User: I want to learn what makes a nanobody better against ribosomal silencing factor RsfS from Bacillota. What are we starting from?

Reply: These are the two chains, each numbered sequentially from its first residue.
Target, RsfS (possibly one domain of it): MLTPREIADTAVKTLDAKQAKDIKLLHTTDLTVLADYFIICTATSSTHVKTLTDEVDKALSELGEPPLRREGYRGGGWILLDFGCVIVHIFQQDMREFYNLEHLWSDAEEISLSALPGPTA
Binder, the starting nanobody: QVKLEESGGGLVQAGRSLRLSCAASEHKGNIAEMGWFRQAPGKERESVAVIEGFYGSTSYADSVKGRFTISRDNAKKTLYLQMNSLKPEDTAVYYCAAESPLIFGYDSWGQGTQVTVSS

This is the structural model for those sequences.
């Protein structure tokens, strides 16, 4: 069983390895009861949204942490993966700009991605 | 924490029309999806019509397709449900609901407005 931070780290590394853009990892434990971490990233196409989603789902499922739910916006420009304590949002750029979820978390600590450990085992 | 207030319900004869309104307030940013749901006595709450925030795409329950139209006015922050050709089986409490973009759950609900269709 992985901790919330380990789930978040695995998701970010998977997204990065599959070339997601502008990945943000936000620590929200003190700001909301919805999750401890939110991850927001940009995909370059609807196909890339699907690929990123499938790869994060696969990586965490193989570690025993499958998502609790997977929700897609019609048209394929935005998918959410809900791991309970970690929420992953995968957007195309125009949808990311429209919803601007980072604005809601302007007070959140943004965790530096350069310090994340490499892939587990 | 979107506040939602429904209005426009009432008693109408079968075959006539009603328009429901839902005023949205106390929210930041754009809402992922809004919709109308209904619950008849002794039945489960069901989705009637939804509208997505970004593209404005609509989806309808099969039982209301061609008769009901969901729309929104972004300037007034108001969601509408135009209900034409009403049938007695449309009798229910109608709820407005909003889906947060944070978790995609419908987490804001109005108190409901009664629609009663007499034959």
């Amino acid at each position: 069983m992985l901790t919330p931070r380990e789930i978040a780290d695995t998701a970010v590394k998977t997204l990065d390895a599959k070339q997601a853009k502008d990945i943000k990892l936000l620590h929200t434990t003190d700001l909301t009861v919805l999750a401890d971490y939110f991850i927001i990233c940009t995909a370059t196409s609807s196909t890339h949204v699907k690929t990123l989603t499938d790869e994060v789902d696969k990586a965490l499922s193989e570690l025993g942490e499958p998502p609790l739910r997977r929700e897609g916006y019609r048209g394929g420009g935005w998918i959410l993966l809900d791991f309970g304590c970690v929420i992953v949002h995968i957007f195309q750029q125009d949808m990311r700009e429209f919803y601007n979820l980072e604005h809601l978390w302007s007070d959140a600590e943004e965790i530096s991605l350069s310090a994340l450990p490499g892939p587990t085992a | 924490q979107v506040k939602l207030e429904e209005s426009g319900g009432g008693l109408v004869q079968a075959g006539r029309s009603l328009r429901l309104s839902c005023a949205a307030s106390e929210h930041k940013g754009n809402i992922a999806e809004m919709g109308w749901f209904r619950q008849a006595p002794g039945k489960e709450r069901e989705s009637v019509a939804v509208i997505e925030g970004f593209y404005g795409s609509t989806s309808y329950a099969d039982s209301v397709k061609g008769r009901f139209t969901i729309s929104r006015d972004n300037a007034k922050k108001t969601l509408y449900l135009q209900m034409n050709s009403l049938k007695p089986e449309d009798t229910a409490v109608y709820y407005c609901a909003a889906e947060s973009p944070l978790i995609f759950g419908y987490d804001s609900w109005g108190q409901g407005t009664q629609v009663t269709v007499s034959s």
Every structure and outcome here is computed, not measured, so read any effect on binding as a model's prediction.

User: Which part of the target is involved?

Reply: The site combines greasy and charged surface. Target helices supply Asp94, Met95, Phe98, Tyr99, Leu101, Leu104 and Trp105. Strands add Phe38, Arg69, Glu71, Trp78, Leu80, Ile87 and His89, and loops add Leu34 and the stretch from Tyr73 to Gly76. The starting nanobody is the first reference, although the model cannot place it on RsfS with confidence.

User: The first step makes two edits, Ala32 to Glu in CDR1 and Pro101 to Val in CDR3. What happens?

Reply: The pair is predicted to be harmful, so the start remains the reference. Neither version has a reliable pose, so there are no contacts to explain the result or to separate the two edits.

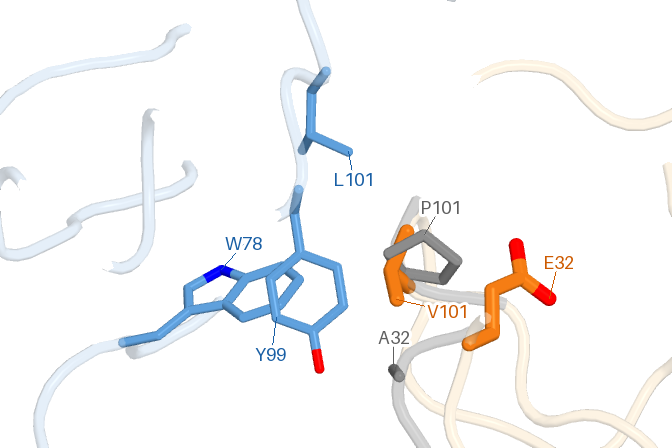
Ala32 to Glu and Pro101 to Val, with old side chains gray, new ones orange and target residues Trp78, Tyr99 and Leu101 blue. Dashes in these pictures mark polar contacts in a single prediction; the discussion ignores those that don't recur across predictions.

User: Next come Pro101 to Leu and Ile103 to Gln, both in CDR3. Does that pair do any better?

Reply: No, this too is predicted to be harmful, and the reference is unchanged. The binder is still not placed reliably, so the cause stays open.

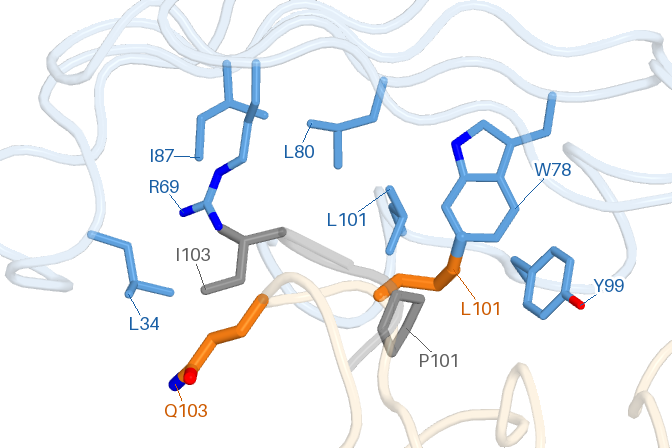
Pro101 to Leu and Ile103 to Gln, with target residues including Leu34, Arg69, Trp78 and Leu101.

User: And Pro101 to His alone?

Reply: That single edit is predicted to be harmful, and it is not kept. Without a dependable pose, all we learn is that histidine scores below proline here in the prediction, not why.

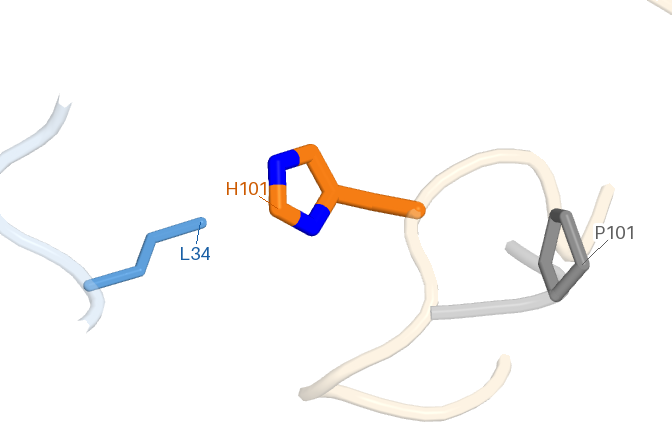
Pro101 to His, with the old binder laid onto the new pose and target Leu34 drawn.

User: What if CDR3 changes at two neighbouring positions, Ile103 to Thr and Phe104 to Leu?

Reply: Together they are predicted to be very helpful, and both carry forward into a new reference. The model now settles on a confident pose. Binder Thr103 sits against target Leu34, and its backbone hydrogen-bonds to Arg69. Binder Leu104 rests on Glu71, Trp78 and Leu80, where a greasy side chain plausibly suits the tryptophan and leucine. The two edits came together, so neither can claim the gain.

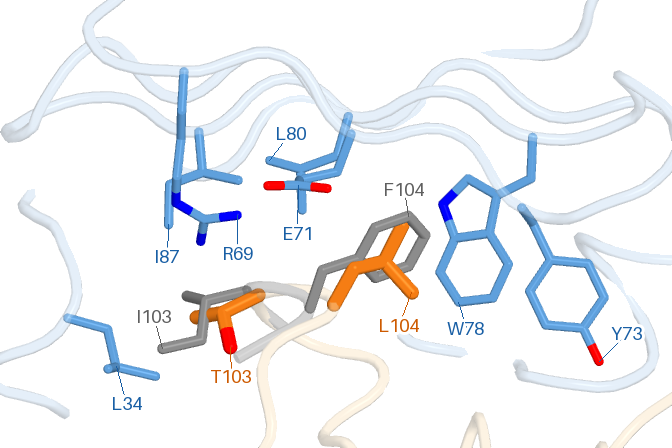
Ile103 to Thr and Phe104 to Leu, with target residues including Leu34, Arg69, Glu71, Trp78 and Leu80.

User: Now Gly105 to Arg, next door in CDR3. The target has Arg69 nearby. How does it fare?

Reply: It is predicted to be helpful and becomes part of the reference. Gly105 had no steady contact, whereas Arg105 lies along target Arg69. Two positive charges so close should repel, so the contacts don't fully account for the gain; the longer side chain's added contact may outweigh that cost.

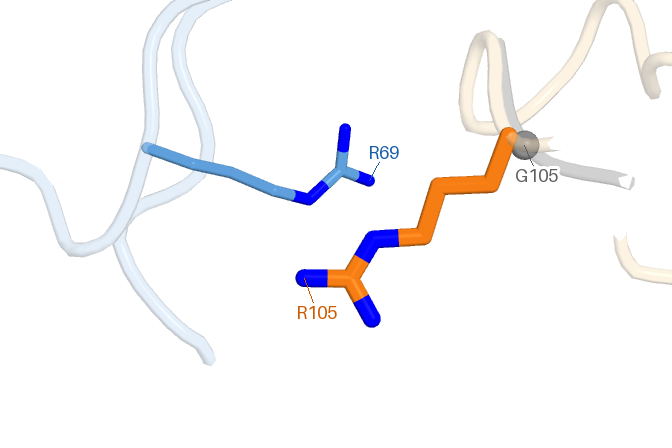
Gly105 to Arg beside target Arg69.

User: Then Val50 to Tyr in CDR2 together with Pro101 to Tyr in CDR3?

Reply: This pair is predicted to be very harmful, and the reference stands. Before it, Val50 lightly touched target Arg74, while Pro101 sat against Trp78, Tyr99 and Leu101. With both tyrosines in place the confident pose is gone. Their bulk may not fit, but the step can't say which one does the damage.

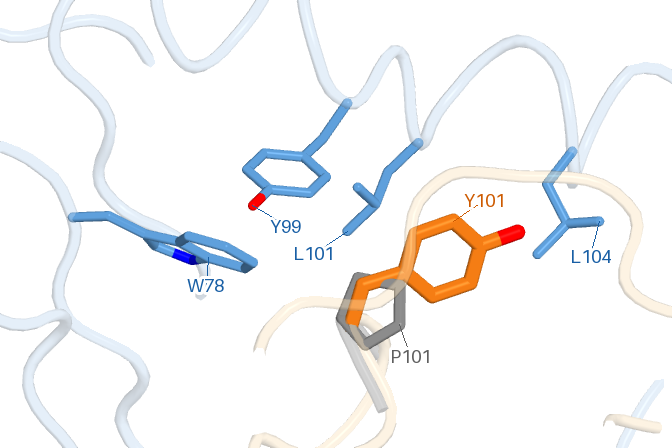
Pro101 to Tyr, with target residues Trp78, Tyr99, Leu101 and Leu104.

User: What about Asn30 to Ile in CDR1 with Gly53 to Pro in CDR2?

Reply: The combination is predicted to be helpful, and both edits are kept. Asn30's side chain had hydrogen-bonded to the backbone of target Phe98; Ile30 gives that up but still packs against Phe98 and Tyr99. Pro53 loses Gly53's backbone hydrogen bond to Tyr73 and gains contact with Phe98. Greasier side chains probably suit these aromatic rings, though the credit is shared.

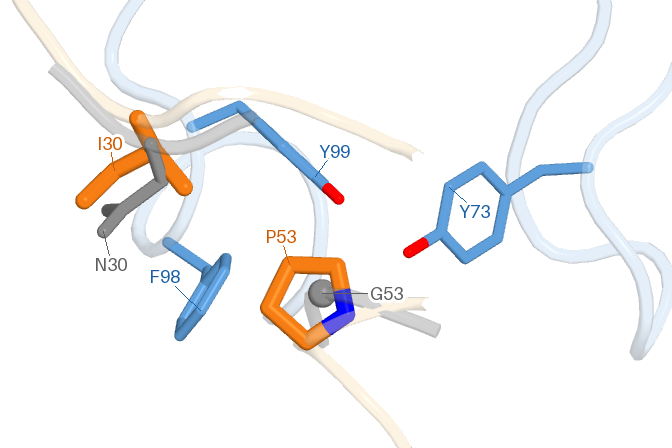
Asn30 to Ile and Gly53 to Pro, with target residues Tyr73, Phe98 and Tyr99.

User: CDR2 changes again, with Pro53 to Ser and Tyr55 to Trp. What is the result?

Reply: This pair is predicted to be helpful as well, and it updates the reference. Ser53 keeps the contact with target Phe98 and restores a backbone hydrogen bond to Tyr73. Trp55 still covers Tyr73, Gly75 and Met95, though it leaves Arg74. The recovered hydrogen bond is a plausible reason, but the edits are not separated.

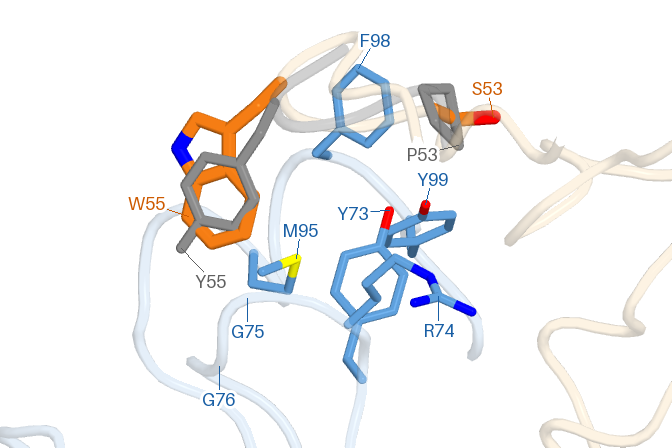
Pro53 to Ser and Tyr55 to Trp, with target residues including Tyr73, Arg74, Gly75, Met95 and Phe98.

User: Suppose Ser53 goes to Gly, alone?

Reply: That is predicted to be very harmful, so Ser53 stays. Gly53 keeps the backbone hydrogen bond to target Tyr73 but loses the packing on Phe98, as glycine has no side chain to offer. That lost contact is the likeliest visible reason, though the drop looks large for it.

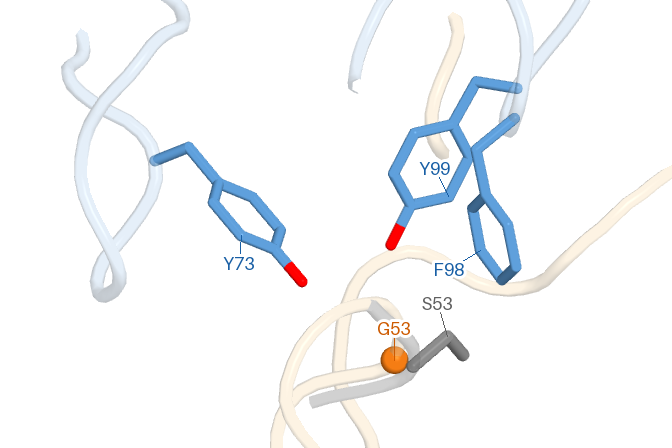
Ser53 to Gly, with target residues Tyr73, Phe98 and Tyr99.

User: Gly29 to Ser, in CDR1?

Reply: It is predicted to be harmless, with no real change, and the reference keeps Gly29. Ser29 makes firmer contact with target Leu104 than glycine did. A small polar group probably gains little against leucine.

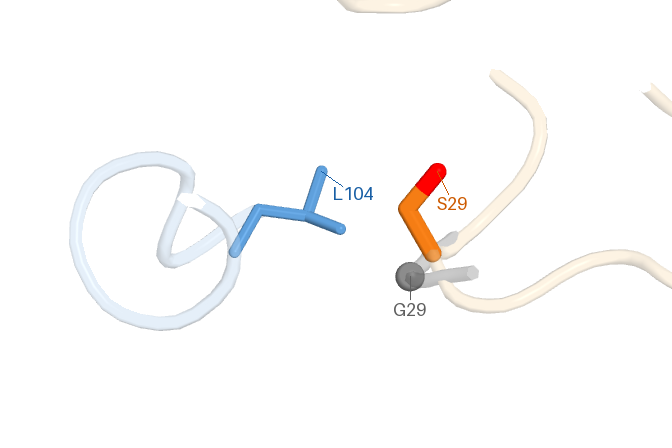
Gly29 to Ser beside target Leu104.

User: Now Ser53 to Gly again, this time with Thr103 to Ile in CDR3?

Reply: The pair is predicted to be very harmful and is dropped. Ile103 keeps both of Thr103's links, to target Leu34 and Arg69. Ser53 to Gly was already very harmful alone, so it may explain the whole result, and the effect of isoleucine at 103 stays unresolved.

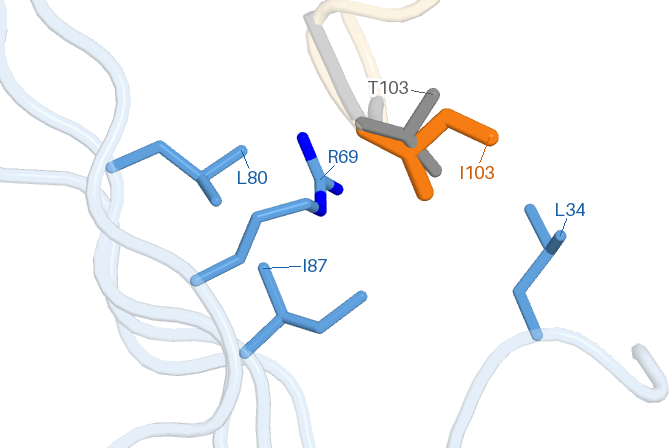
Thr103 to Ile, with target residues Leu34, Arg69, Leu80 and Ile87.

User: And Thr103 to Asn by itself?

Reply: This edit is predicted to be harmful, so Thr103 remains. Asn103 holds the backbone hydrogen bond to target Arg69 but loses contact with Leu34. Its polar amide is probably a poorer neighbour for leucine.

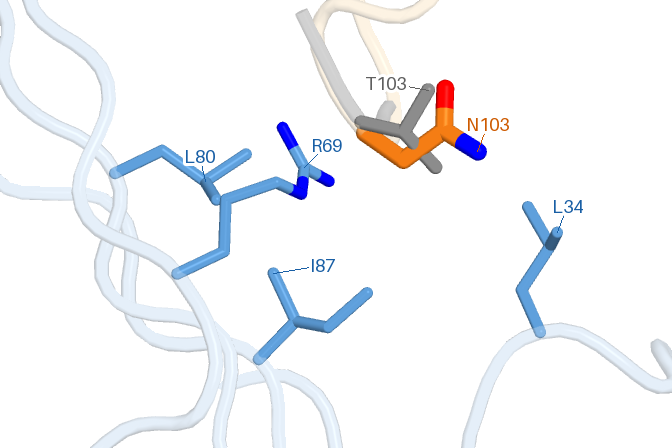
Thr103 to Asn, with target residues Leu34, Arg69, Leu80 and Ile87.

User: What do Pro101 to Ile and Leu104 to Ile do together?

Reply: They are predicted to be very harmful, and neither is kept. Locally the contacts look richer: Ile101 swaps target Leu101 for Trp78, Phe91 and Tyr99, while Ile104 keeps Glu71, Trp78 and Leu80 and adds a backbone hydrogen bond to Arg69. Elsewhere, Ile30 loses Phe98 and Val50 loses Arg74. Those losses may matter, but the contacts give no clear answer.

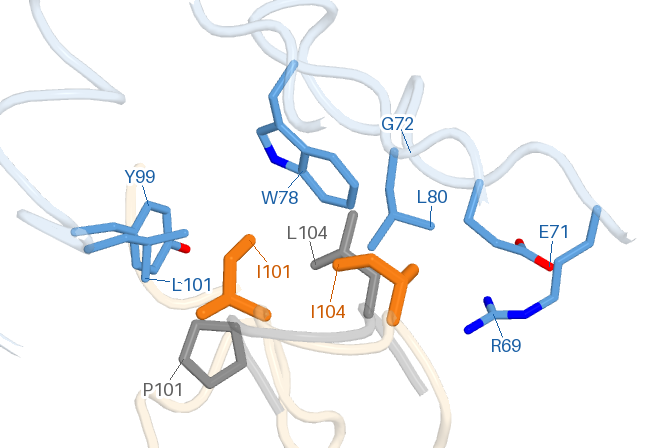
Pro101 to Ile and Leu104 to Ile, with target residues including Arg69, Glu71, Trp78, Tyr99 and Leu101.

User: Next, Ser53 to Val in CDR2 and Leu102 to Phe in CDR3?

Reply: Another pair predicted to be very harmful, leaving the reference as it was. Val53 keeps both of Ser53's contacts. Phe102 keeps the backbone hydrogen bond to target His89 and, though it leaves Leu34, reaches Phe38, Leu101, Leu104 and Trp105. The contacts don't explain the drop, and more of them clearly doesn't guarantee a better prediction.

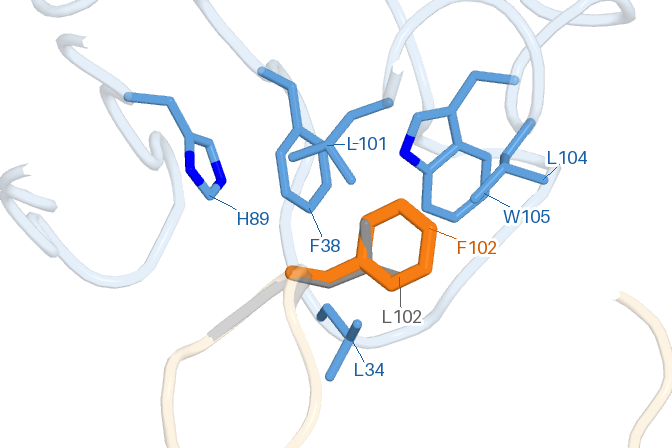
Leu102 to Phe, with target residues including Leu34, Phe38, His89, Leu104 and Trp105.

User: How about a much larger side chain, Thr103 to Trp?

Reply: It is predicted to be harmless, about level with the reference, which keeps Thr103. Trp103 holds target Leu34 and the backbone hydrogen bond to Arg69, and adds Ala35, Phe38 and Ile87. A large aromatic ring seems to suit these greasy neighbours, yet brings no predicted gain.

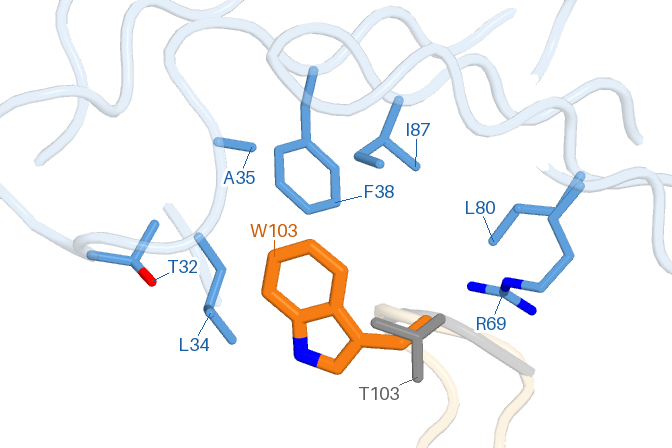
Thr103 to Trp, with target residues including Leu34, Ala35, Phe38, Arg69 and Ile87.

User: Leu102 to Ile?

Reply: Also predicted to be harmless, and the reference keeps Leu102. Ile102 exchanges target Leu34 for Phe38 and Leu104, while holding Trp105 and the backbone hydrogen bond to His89. The two side chains are similarly greasy, which fits the even result.

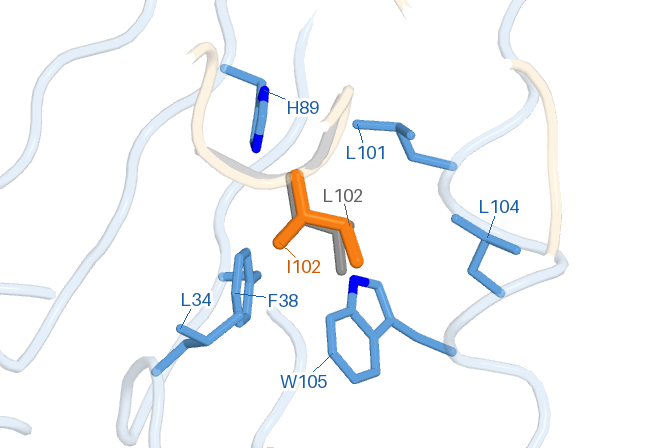
Leu102 to Ile, with target residues including Leu34, Phe38, His89, Leu104 and Trp105.

User: Then Ser53 to Trp with Leu104 to Gln?

Reply: The pair is predicted to be very harmful and is not carried forward. Trp53 packs on target Phe98 and Tyr99 but loses the backbone hydrogen bond to Tyr73. Gln104 gives up Glu71, Trp78 and Leu80 for a faint touch on Arg74, and the whole pose shifts. Polar glutamine is probably a poor stand-in for leucine, but the blame can't be divided.

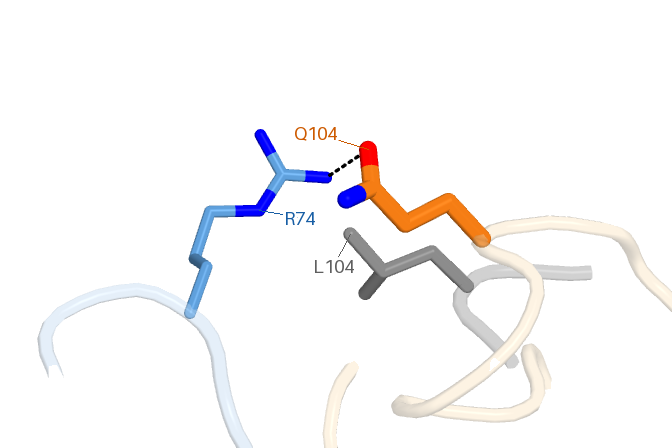
Leu104 to Gln, with the old binder laid onto the new pose and target Arg74 drawn.

User: Leu104 to Ile returns, now with Arg105 to Tyr?

Reply: This is predicted to be very harmful, so Leu104 and Arg105 stay. Ile104 keeps all of leucine's contacts, while Tyr105 only grazes target Arg69. Glu33 and Val50 also lose Arg74. The weaker contact at 105 may contribute, but the step doesn't isolate it.

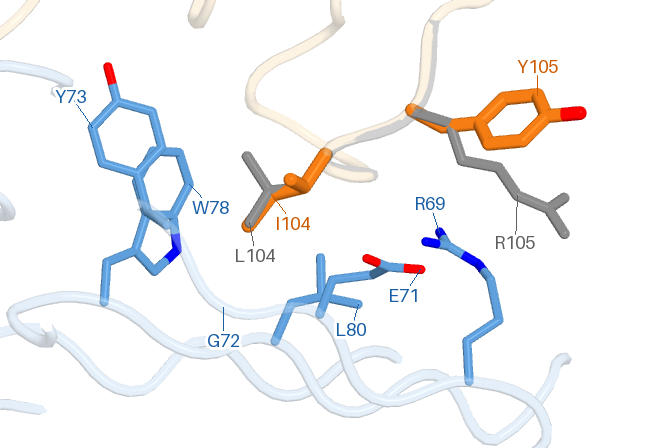
Leu104 to Ile and Arg105 to Tyr, with target residues including Arg69, Glu71, Trp78 and Leu80.

User: And Ile30 to Met in CDR1?

Reply: That edit is predicted to be harmful, and Ile30 is retained. Met30 still packs on target Tyr99 but loses Phe98. Both side chains are greasy, so the difference more likely lies in shape than in polarity.

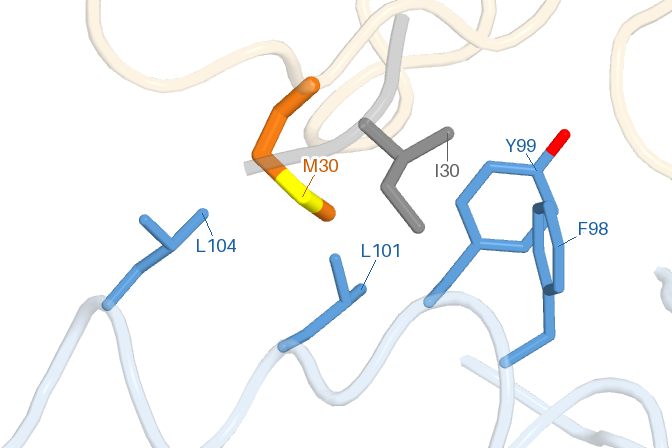
Ile30 to Met, with target residues Phe98, Tyr99, Leu101 and Leu104.

User: So which design is best overall?

Reply: It is the reference set by Pro53 to Ser with Tyr55 to Trp, which nothing later displaced. It is predicted to be far better than the start and differs from it by Ile30, Ser53, Trp55, Thr103, Leu104 and Arg105.
Best design, the final nanobody: QVKLEESGGGLVQAGRSLRLSCAASEHKGIIAEMGWFRQAPGKERESVAVIESFWGSTSYADSVKGRFTISRDNAKKTLYLQMNSLKPEDTAVYYCAAESPLTLRYDSWGQGTQVTVSS

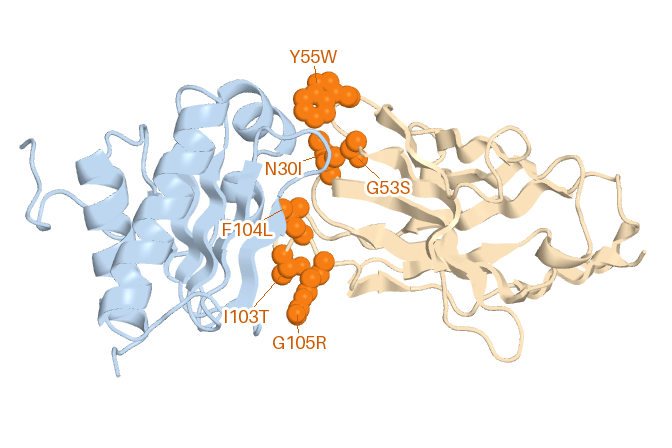
The whole final complex, with the target pale blue, the binder pale orange and the side chains that differ from the start as orange spheres.

User: What does this target want from a binder, then?

Reply: The predictions favor greasy CDR3 side chains over the target's hydrophobic strands and helix. At 102, leucine and isoleucine are equivalent; phenylalanine failed only in a pair. At 104, leucine is the safe choice: glutamine and isoleucine appeared only in harmful pairs. Position 103 accepts threonine or tryptophan but not asparagine, and isoleucine is untested alone. Arginine at 105 beats glycine despite facing Arg69. Keep proline at 101, since no replacement helped, though only histidine was tried alone, and before there was a confident pose.

In CDR1, isoleucine at 30 suits Phe98 and Tyr99 better than methionine does. In CDR2, position 53 wants serine, small but with a side chain to reach Phe98; glycine is clearly worse, while valine and tryptophan failed only in pairs. Tryptophan at 55 covers Tyr73 and Met95, though its benefit was never separated from that of Ser53.

Around these, the model relies on Glu33, which forms a salt bridge with target Arg74, and on backbone hydrogen bonds to Tyr73, Arg69 and His89. Avoid edits that disturb this frame, and don't judge a design by added contacts alone: several harmful steps gained some.